Interviewer: The target is a carbohydrate-binding protein from a Bacillota bacterium: MFKNGVLTPDMVSQGEPVTVEYDGLLSRCGADHIYLHYGFDGWHDSRTIPMSHRPVAGYMATVVADGSEEVNFCFKDSANNWDNNSGWNWNCKIK

The starting antibody Fv, numbered sequentially along its heavy (HC) and light (LC) chains, is: VH: EVQLVESGGGLVQPGGSLRLSCAASGFTISDSNIHWVRQAPGKGLEWVAYINAFLDITSYADSVKGRFTISADTSKNTAYLQMNSLRAEDTAVYYCARAYGPPVDYYGGDFEYWGQGTLVTVSS VL: DIQMTQSPSSLSASVGDRVTITCRASQSIGSKLAWYQQKPGKAPKLLIYSASRLESGVPSRFSGSRSGTDFTLTISSLQPEDFATYYCQQRVKNSPRTFGQGTKVEIK

Designer: All structures and binding effects here are computed predictions, not experimental findings.

Interviewer: The first round is HC G109S in CDR-H3, where glycine grazes target G42. Is this variant predicted to bind more strongly?

Designer: Yes, it is, and it becomes the reference, our best design so far. Serine rests against target G42 and hydrogen-bonds to its backbone. A small hydroxyl probably suits this spot well enough to outweigh contacts lost elsewhere, including HC Y100's with target W43.

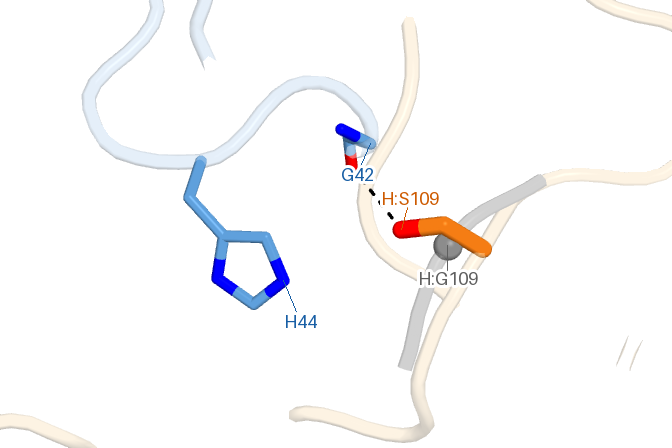
HC G109S near target G42 and H44, with the old side chain gray, the new one orange and target residues blue. Dashes in these pictures mark polar contacts in a single prediction; only those that persist from model to model count as bonds in the text.

Interviewer: HC S30L changes a CDR-H1 residue with no lasting contact. With it come HC V104S, S109G and D110N in CDR-H3, at residues touching target W82 and N84, G42, and H44, respectively. Do these swaps improve predicted binding?

Designer: No, they make it far worse, and no reliable pose emerges. Undoing the helpful serine probably contributes, but the swaps cannot be separated.

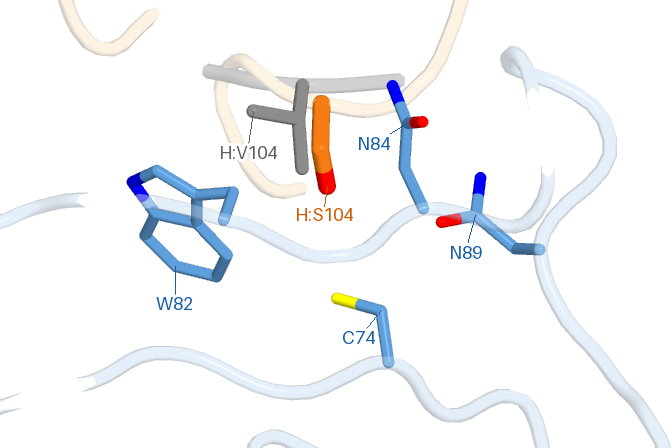
HC V104S with target C74, W82, N84 and N89.

Interviewer: In CDR-H3, HC Y106 touches target G87 and hydrogen-bonds to the S86 backbone. In CDR-L3, LC K93 bonds to target W88's backbone. Following HC Y106R and LC K93R, how does the binder compare?

Designer: It is predicted to bind better than the reference, so both carry forward. HC R106 keeps the target G87 contact without the S86 bond. LC R93 keeps its bond and adds packing against target W88. Arginine's flat end may suit tryptophan, though neither swap earns the credit alone.

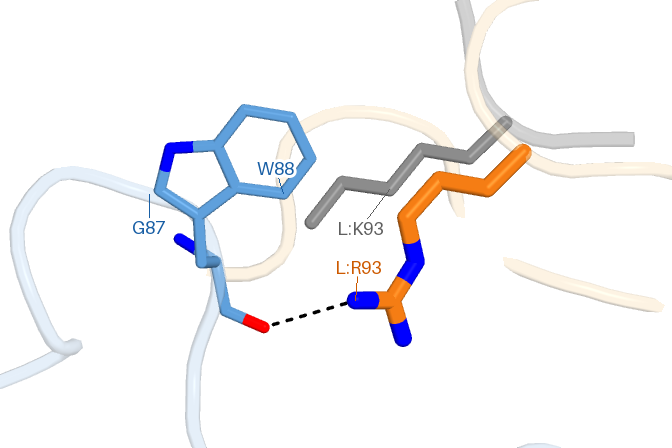
LC K93R beside target G87 and W88.

Interviewer: Next are HC F54D in CDR-H2 and HC Y100W, P102R and D105K in CDR-H3. The old rings cover target H37, W43, H44 and W82, while the aspartate hydrogen-bonds to target W43 and N89. Is stronger binding predicted?

Designer: No, it appears far weaker, with no dependable pose. Putting charges against aromatic residues and reversing the aspartate's charge plausibly disrupts the core of the interface.

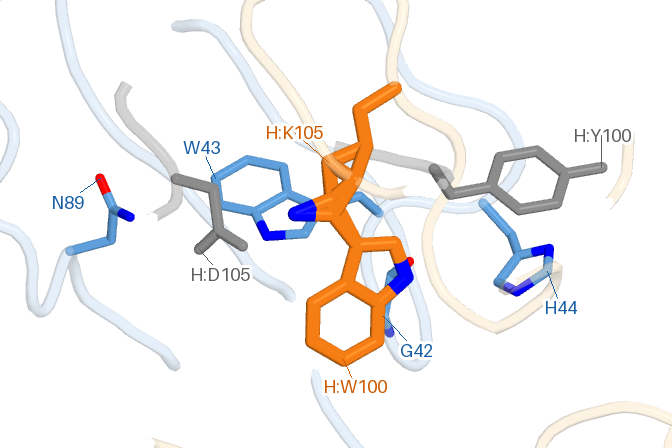
HC Y100W and D105K laid onto the earlier design's pose, with target G42, W43, H44 and N89.

Interviewer: Now take HC S30K in CDR-H1 with HC A99S, V104G and Y107F in CDR-H3. Only the valine has steady contacts, touching target W82 and N84 and bonding to N84 through its backbone. Does this set help modelled binding?

Designer: Yes, it improves it, and all four join the reference. HC F107 meets target W88, which LC R93 releases. HC G104 only skims the surface, and HC K30 and S99 make no steady contact. HC L55 gains target G87, HC P102 gains target C74, and HC R106 bonds to target S86's backbone. Glycine may let the loop settle while phenylalanine adds aromatic packing, but their shares are unknown.

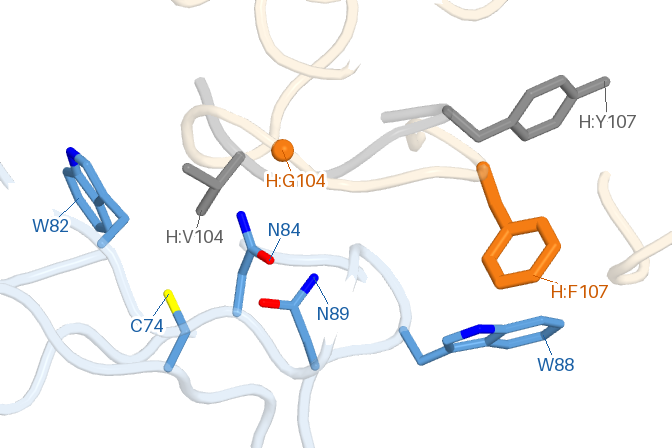
HC V104G and Y107F with target C74, W82, N84, W88 and N89.

Interviewer: HC Y100H changes the ring against target W43 and H44. It comes with LC S50R, R53H and E55L in CDR-L2, where serine contacts target D41 and E69, arginine salt-bridges target D41, and glutamate brushes target H44. How does this compare?

Designer: It is predicted to bind far worse than the reference. Without a trustworthy pose, the contacts cannot say which swap is responsible.

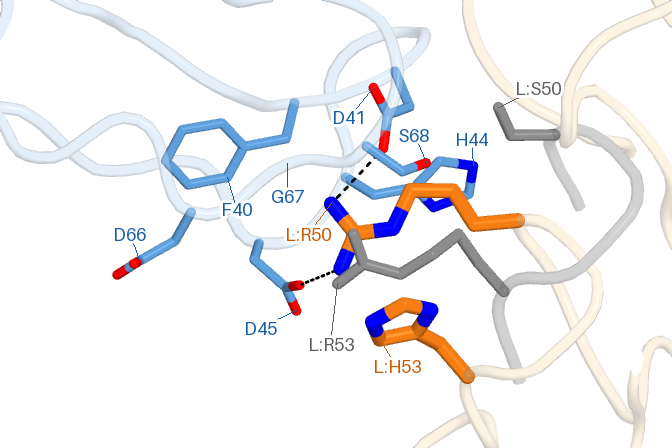
LC S50R and R53H near target D41, H44, D45 and G67.

Interviewer: LC R53T alone replaces that arginine, which pairs with target D41 and lies against G67. Is it predicted to bind more strongly?

Designer: No, it appears comparable, and the reference keeps arginine. Threonine hardly reaches target D41 and S68, and HC P102 loses target W82. The salt bridge seems dispensable, perhaps because water competes for those charges.

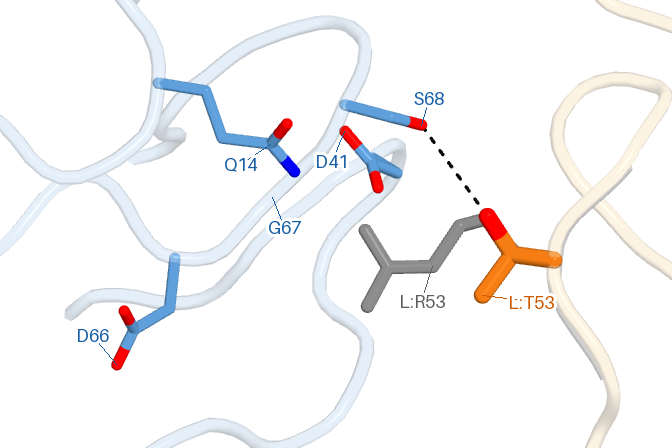
LC R53T near target D41, G67 and S68.

Interviewer: HC G101F, P103T and D105Y come with LC S50N. In CDR-H3, glycine grazes target W43, proline leans on target W82, and aspartate bonds to W43. The LC serine bonds to target E69. Do these improve predicted binding?

Designer: No, they make it far worse, and the binder cannot be placed reliably. Added bulk and the loss of glycine and proline may distort the loop.

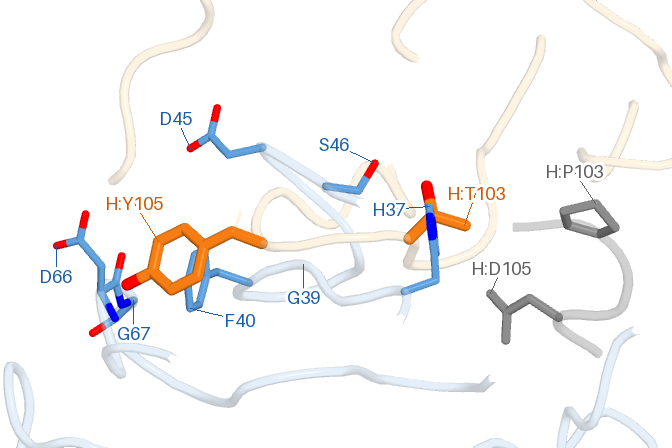
HC D105Y and P103T laid onto the earlier design's pose, with target residues including H37, F40 and D45.

Interviewer: HC Y100 lies against target W43 and H44, and HC S109 bonds to target G42. Following HC Y100H and S109H, where does the binder stand?

Designer: Its computed binding is far below the reference. HC H100 keeps only target H44. HC H109 touches target G42 and W43 without the backbone bond, and HC D105 loses its bond to W43. LC R91 gains a salt bridge to target E69, apparently too little to offset the disturbance around W43.

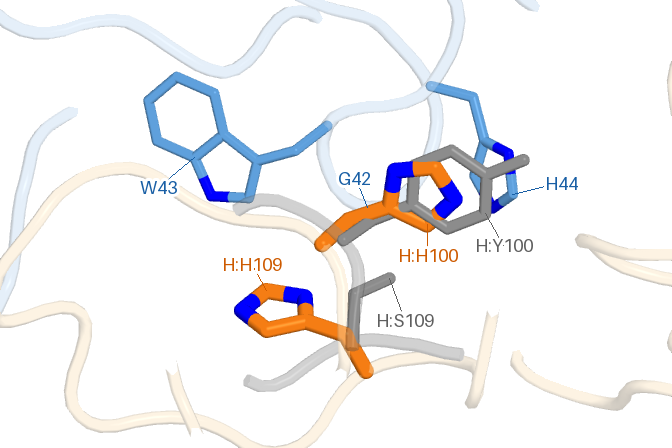
HC Y100H and S109H with target G42, W43 and H44.

Interviewer: HC R106S replaces an arginine bonded to the target backbone at S86 and G87 and resting on W88. LC K32M, in CDR-L1, replaces a lysine salt-bridged to target E69 and E70. Is the pair predicted to bind more strongly?

Designer: No, it appears much weaker. HC S106 has no stable contact, and LC M32 touches target D41 and E69 with no charge to offer. HC F107 also leaves target W88. Despite new hydrogen bonds elsewhere, either lost anchor could explain the drop.

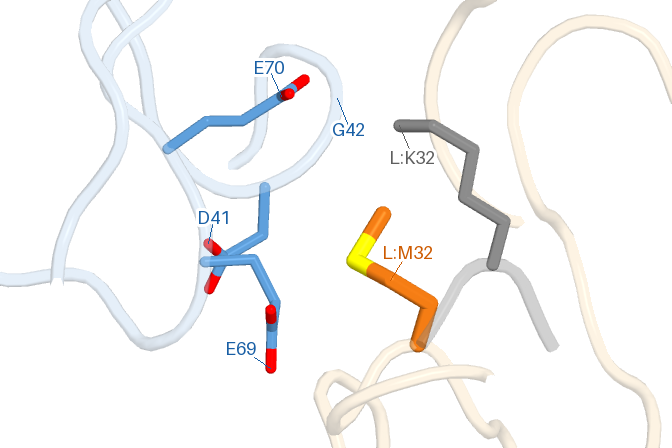
LC K32M near target D41, G42, E69 and E70.

Interviewer: HC Y100S, R106F and S109R change the residues holding target W43 and H44, S86 through W88, and G42. LC Y49F changes a framework tyrosine against target D41 and H44. Do they help modelled binding?

Designer: No, they make it much worse, leaving no credible pose. Losing the ring at HC 100 or crowding HC 109 could contribute.

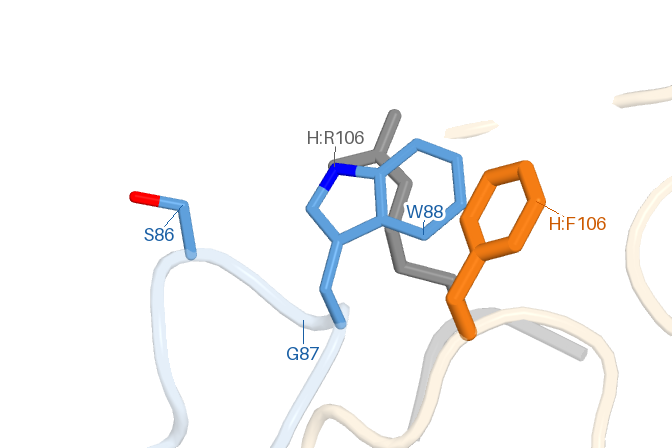
HC R106F with target S86, G87 and W88.

Interviewer: HC F107 touches target W88, HC S109 bonds to target G42, LC S31 in CDR-L1 brushes target E69, and LC Y49 meets target D41 and H44. How does a variant with HC F107V and S109A plus LC S31I and Y49L compare?

Designer: It is predicted to bind far worse than the reference. Valine loses target W88, alanine cannot make serine's hydrogen bond, and leucine keeps only target H44. LC I31 gains packing on target D41, S68 and E69, but a greasy group on polar residues is probably poor compensation.

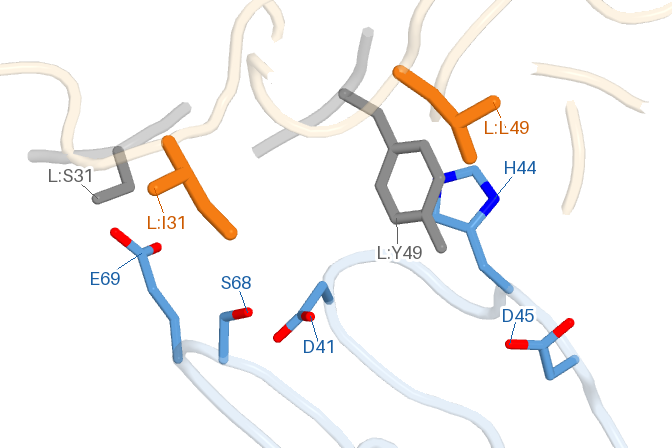
LC S31I and Y49L near target D41, H44, S68 and E69.

Interviewer: Consider HC Y100F, D105Y, R106K and S109L, all in CDR-H3. The old tyrosine covers target W43 and H44, while the others hydrogen-bond to target W43, S86 and G87, and G42. Is stronger binding expected?

Designer: No, it appears far weaker. HC F100 preserves the packing, but HC Y105 moves to target G87 and W88, HC K106 loses steady contact, and HC L109 merely grazes target W43. The lost hydrogen bonds are a likely cause.

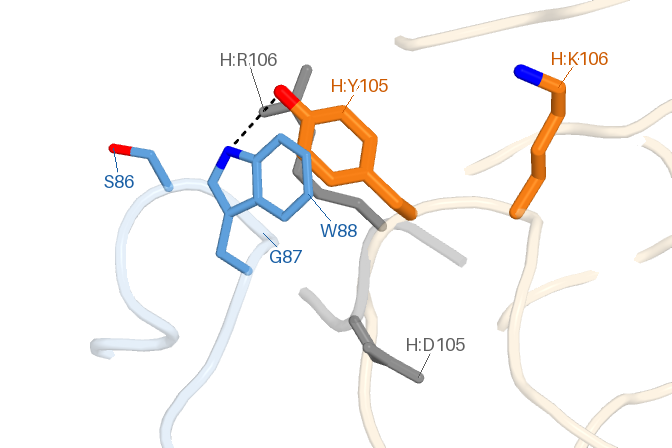
HC D105Y and R106K with target S86, G87 and W88, the old binder laid onto the new pose.

Interviewer: HC P102L replaces the CDR-H3 proline nestled among target W43, C74 and W82, and LC R53K replaces target D41's salt-bridge partner. Does this improve predicted binding?

Designer: No, it makes it far worse. Both new residues make only glancing contact. Since threonine is tolerated at LC 53, I suspect the loss of proline's compact, rigid ring, though that swap is not isolated.

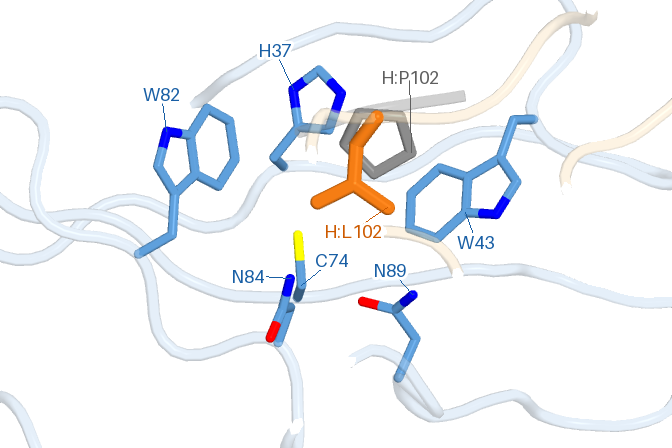
HC P102L among target H37, W43, C74 and W82.

Interviewer: LC N94 in CDR-L3 has no persistent contact. Following LC N94F, how does the binder compare with the reference?

Designer: It is predicted to bind comparably, so asparagine stays. Phenylalanine reaches target W88, but the contacts do not explain why this brings no gain.

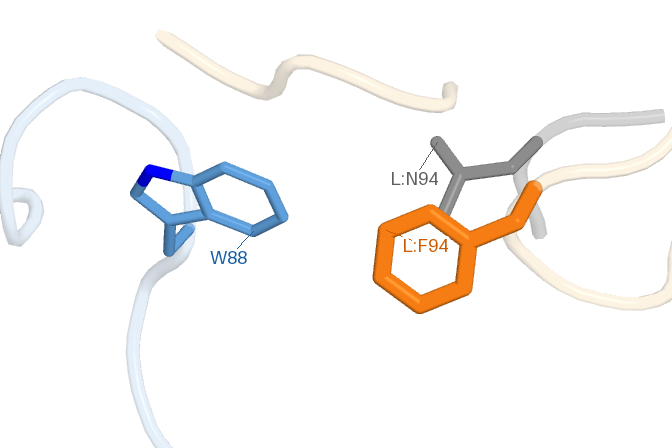
LC N94F beside target W88.

Interviewer: HC G104A adds a methyl in CDR-H3, where glycine skims target N84, G87 and N89. Is it predicted to bind more strongly?

Designer: No, it appears weaker. Alanine recovers the earlier valine's contacts with target W82 and N84. However, packing is lost between HC L55 and target G87, HC P102 and target C74, and HC R106 and target W88. Even a small side chain may hinder the loop's seating.

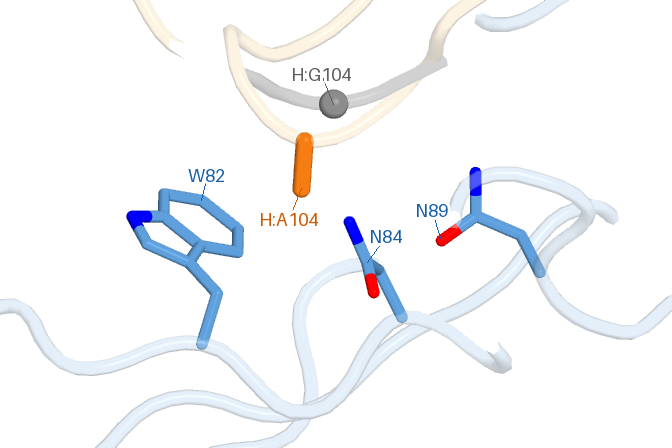
HC G104A with target W82, N84 and N89.

Interviewer: HC R106E reverses the charge of the CDR-H3 residue lying along target S86, G87 and W88. Does it help computed binding?

Designer: No, it makes it far worse. Glutamate keeps the packing and backbone bond with target G87 but loses the S86 bond and W88 contact. It is shorter and its side chain cannot donate a hydrogen bond, as both arginine and the original tyrosine can, which probably matters here.

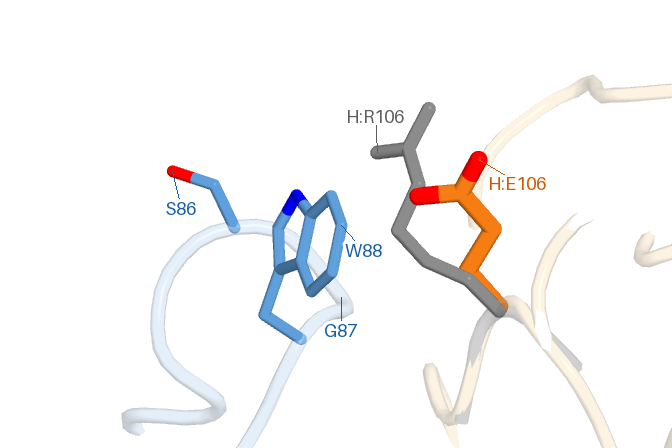
HC R106E with target S86, G87 and W88.

Interviewer: Which design is best overall?

Designer: The reference from round five, predicted to bind far better than the start. It carries HC S30K, A99S, V104G, Y106R, Y107F and G109S, plus LC K93R.

Its sequence is: VH: EVQLVESGGGLVQPGGSLRLSCAASGFTIKDSNIHWVRQAPGKGLEWVAYINAFLDITSYADSVKGRFTISADTSKNTAYLQMNSLRAEDTAVYYCARSYGPPGDRFGSDFEYWGQGTLVTVSS VL: DIQMTQSPSSLSASVGDRVTITCRASQSIGSKLAWYQQKPGKAPKLLIYSASRLESGVPSRFSGSRSGTDFTLTISSLQPEDFATYYCQQRVRNSPRTFGQGTKVEIK

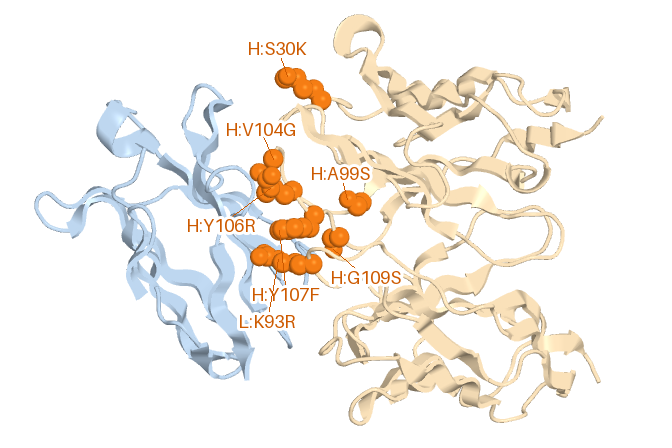
The final complex, with the target pale blue, the binder pale orange and side chains that differ from the start as orange spheres.

Interviewer: What does this target want from a binder?

Designer: The predictions favor a CDR-H3 that lays rings against the target's aromatic residues: HC Y100 on target W43 and H44, HC P102 and P103 around target W82, and HC F107 on target W88, supported by HC F54 from CDR-H2. They also favor hydrogen bonds from HC D105 and D110 to target W43 and H44, a positive LC K32 facing target E69 and E70, and LC Y49 against target D41 and H44. Most of that evidence comes from grouped swaps.

Single swaps speak more clearly, favoring glycine at HC 104, arginine over glutamate at HC 106, and serine's small hydroxyl at HC 109. LC 53 and LC 94 each tolerate a change. The predictions argue against bulk at HC 109, an acid at HC 106, and giving up central CDR-H3 contacts for new ones elsewhere.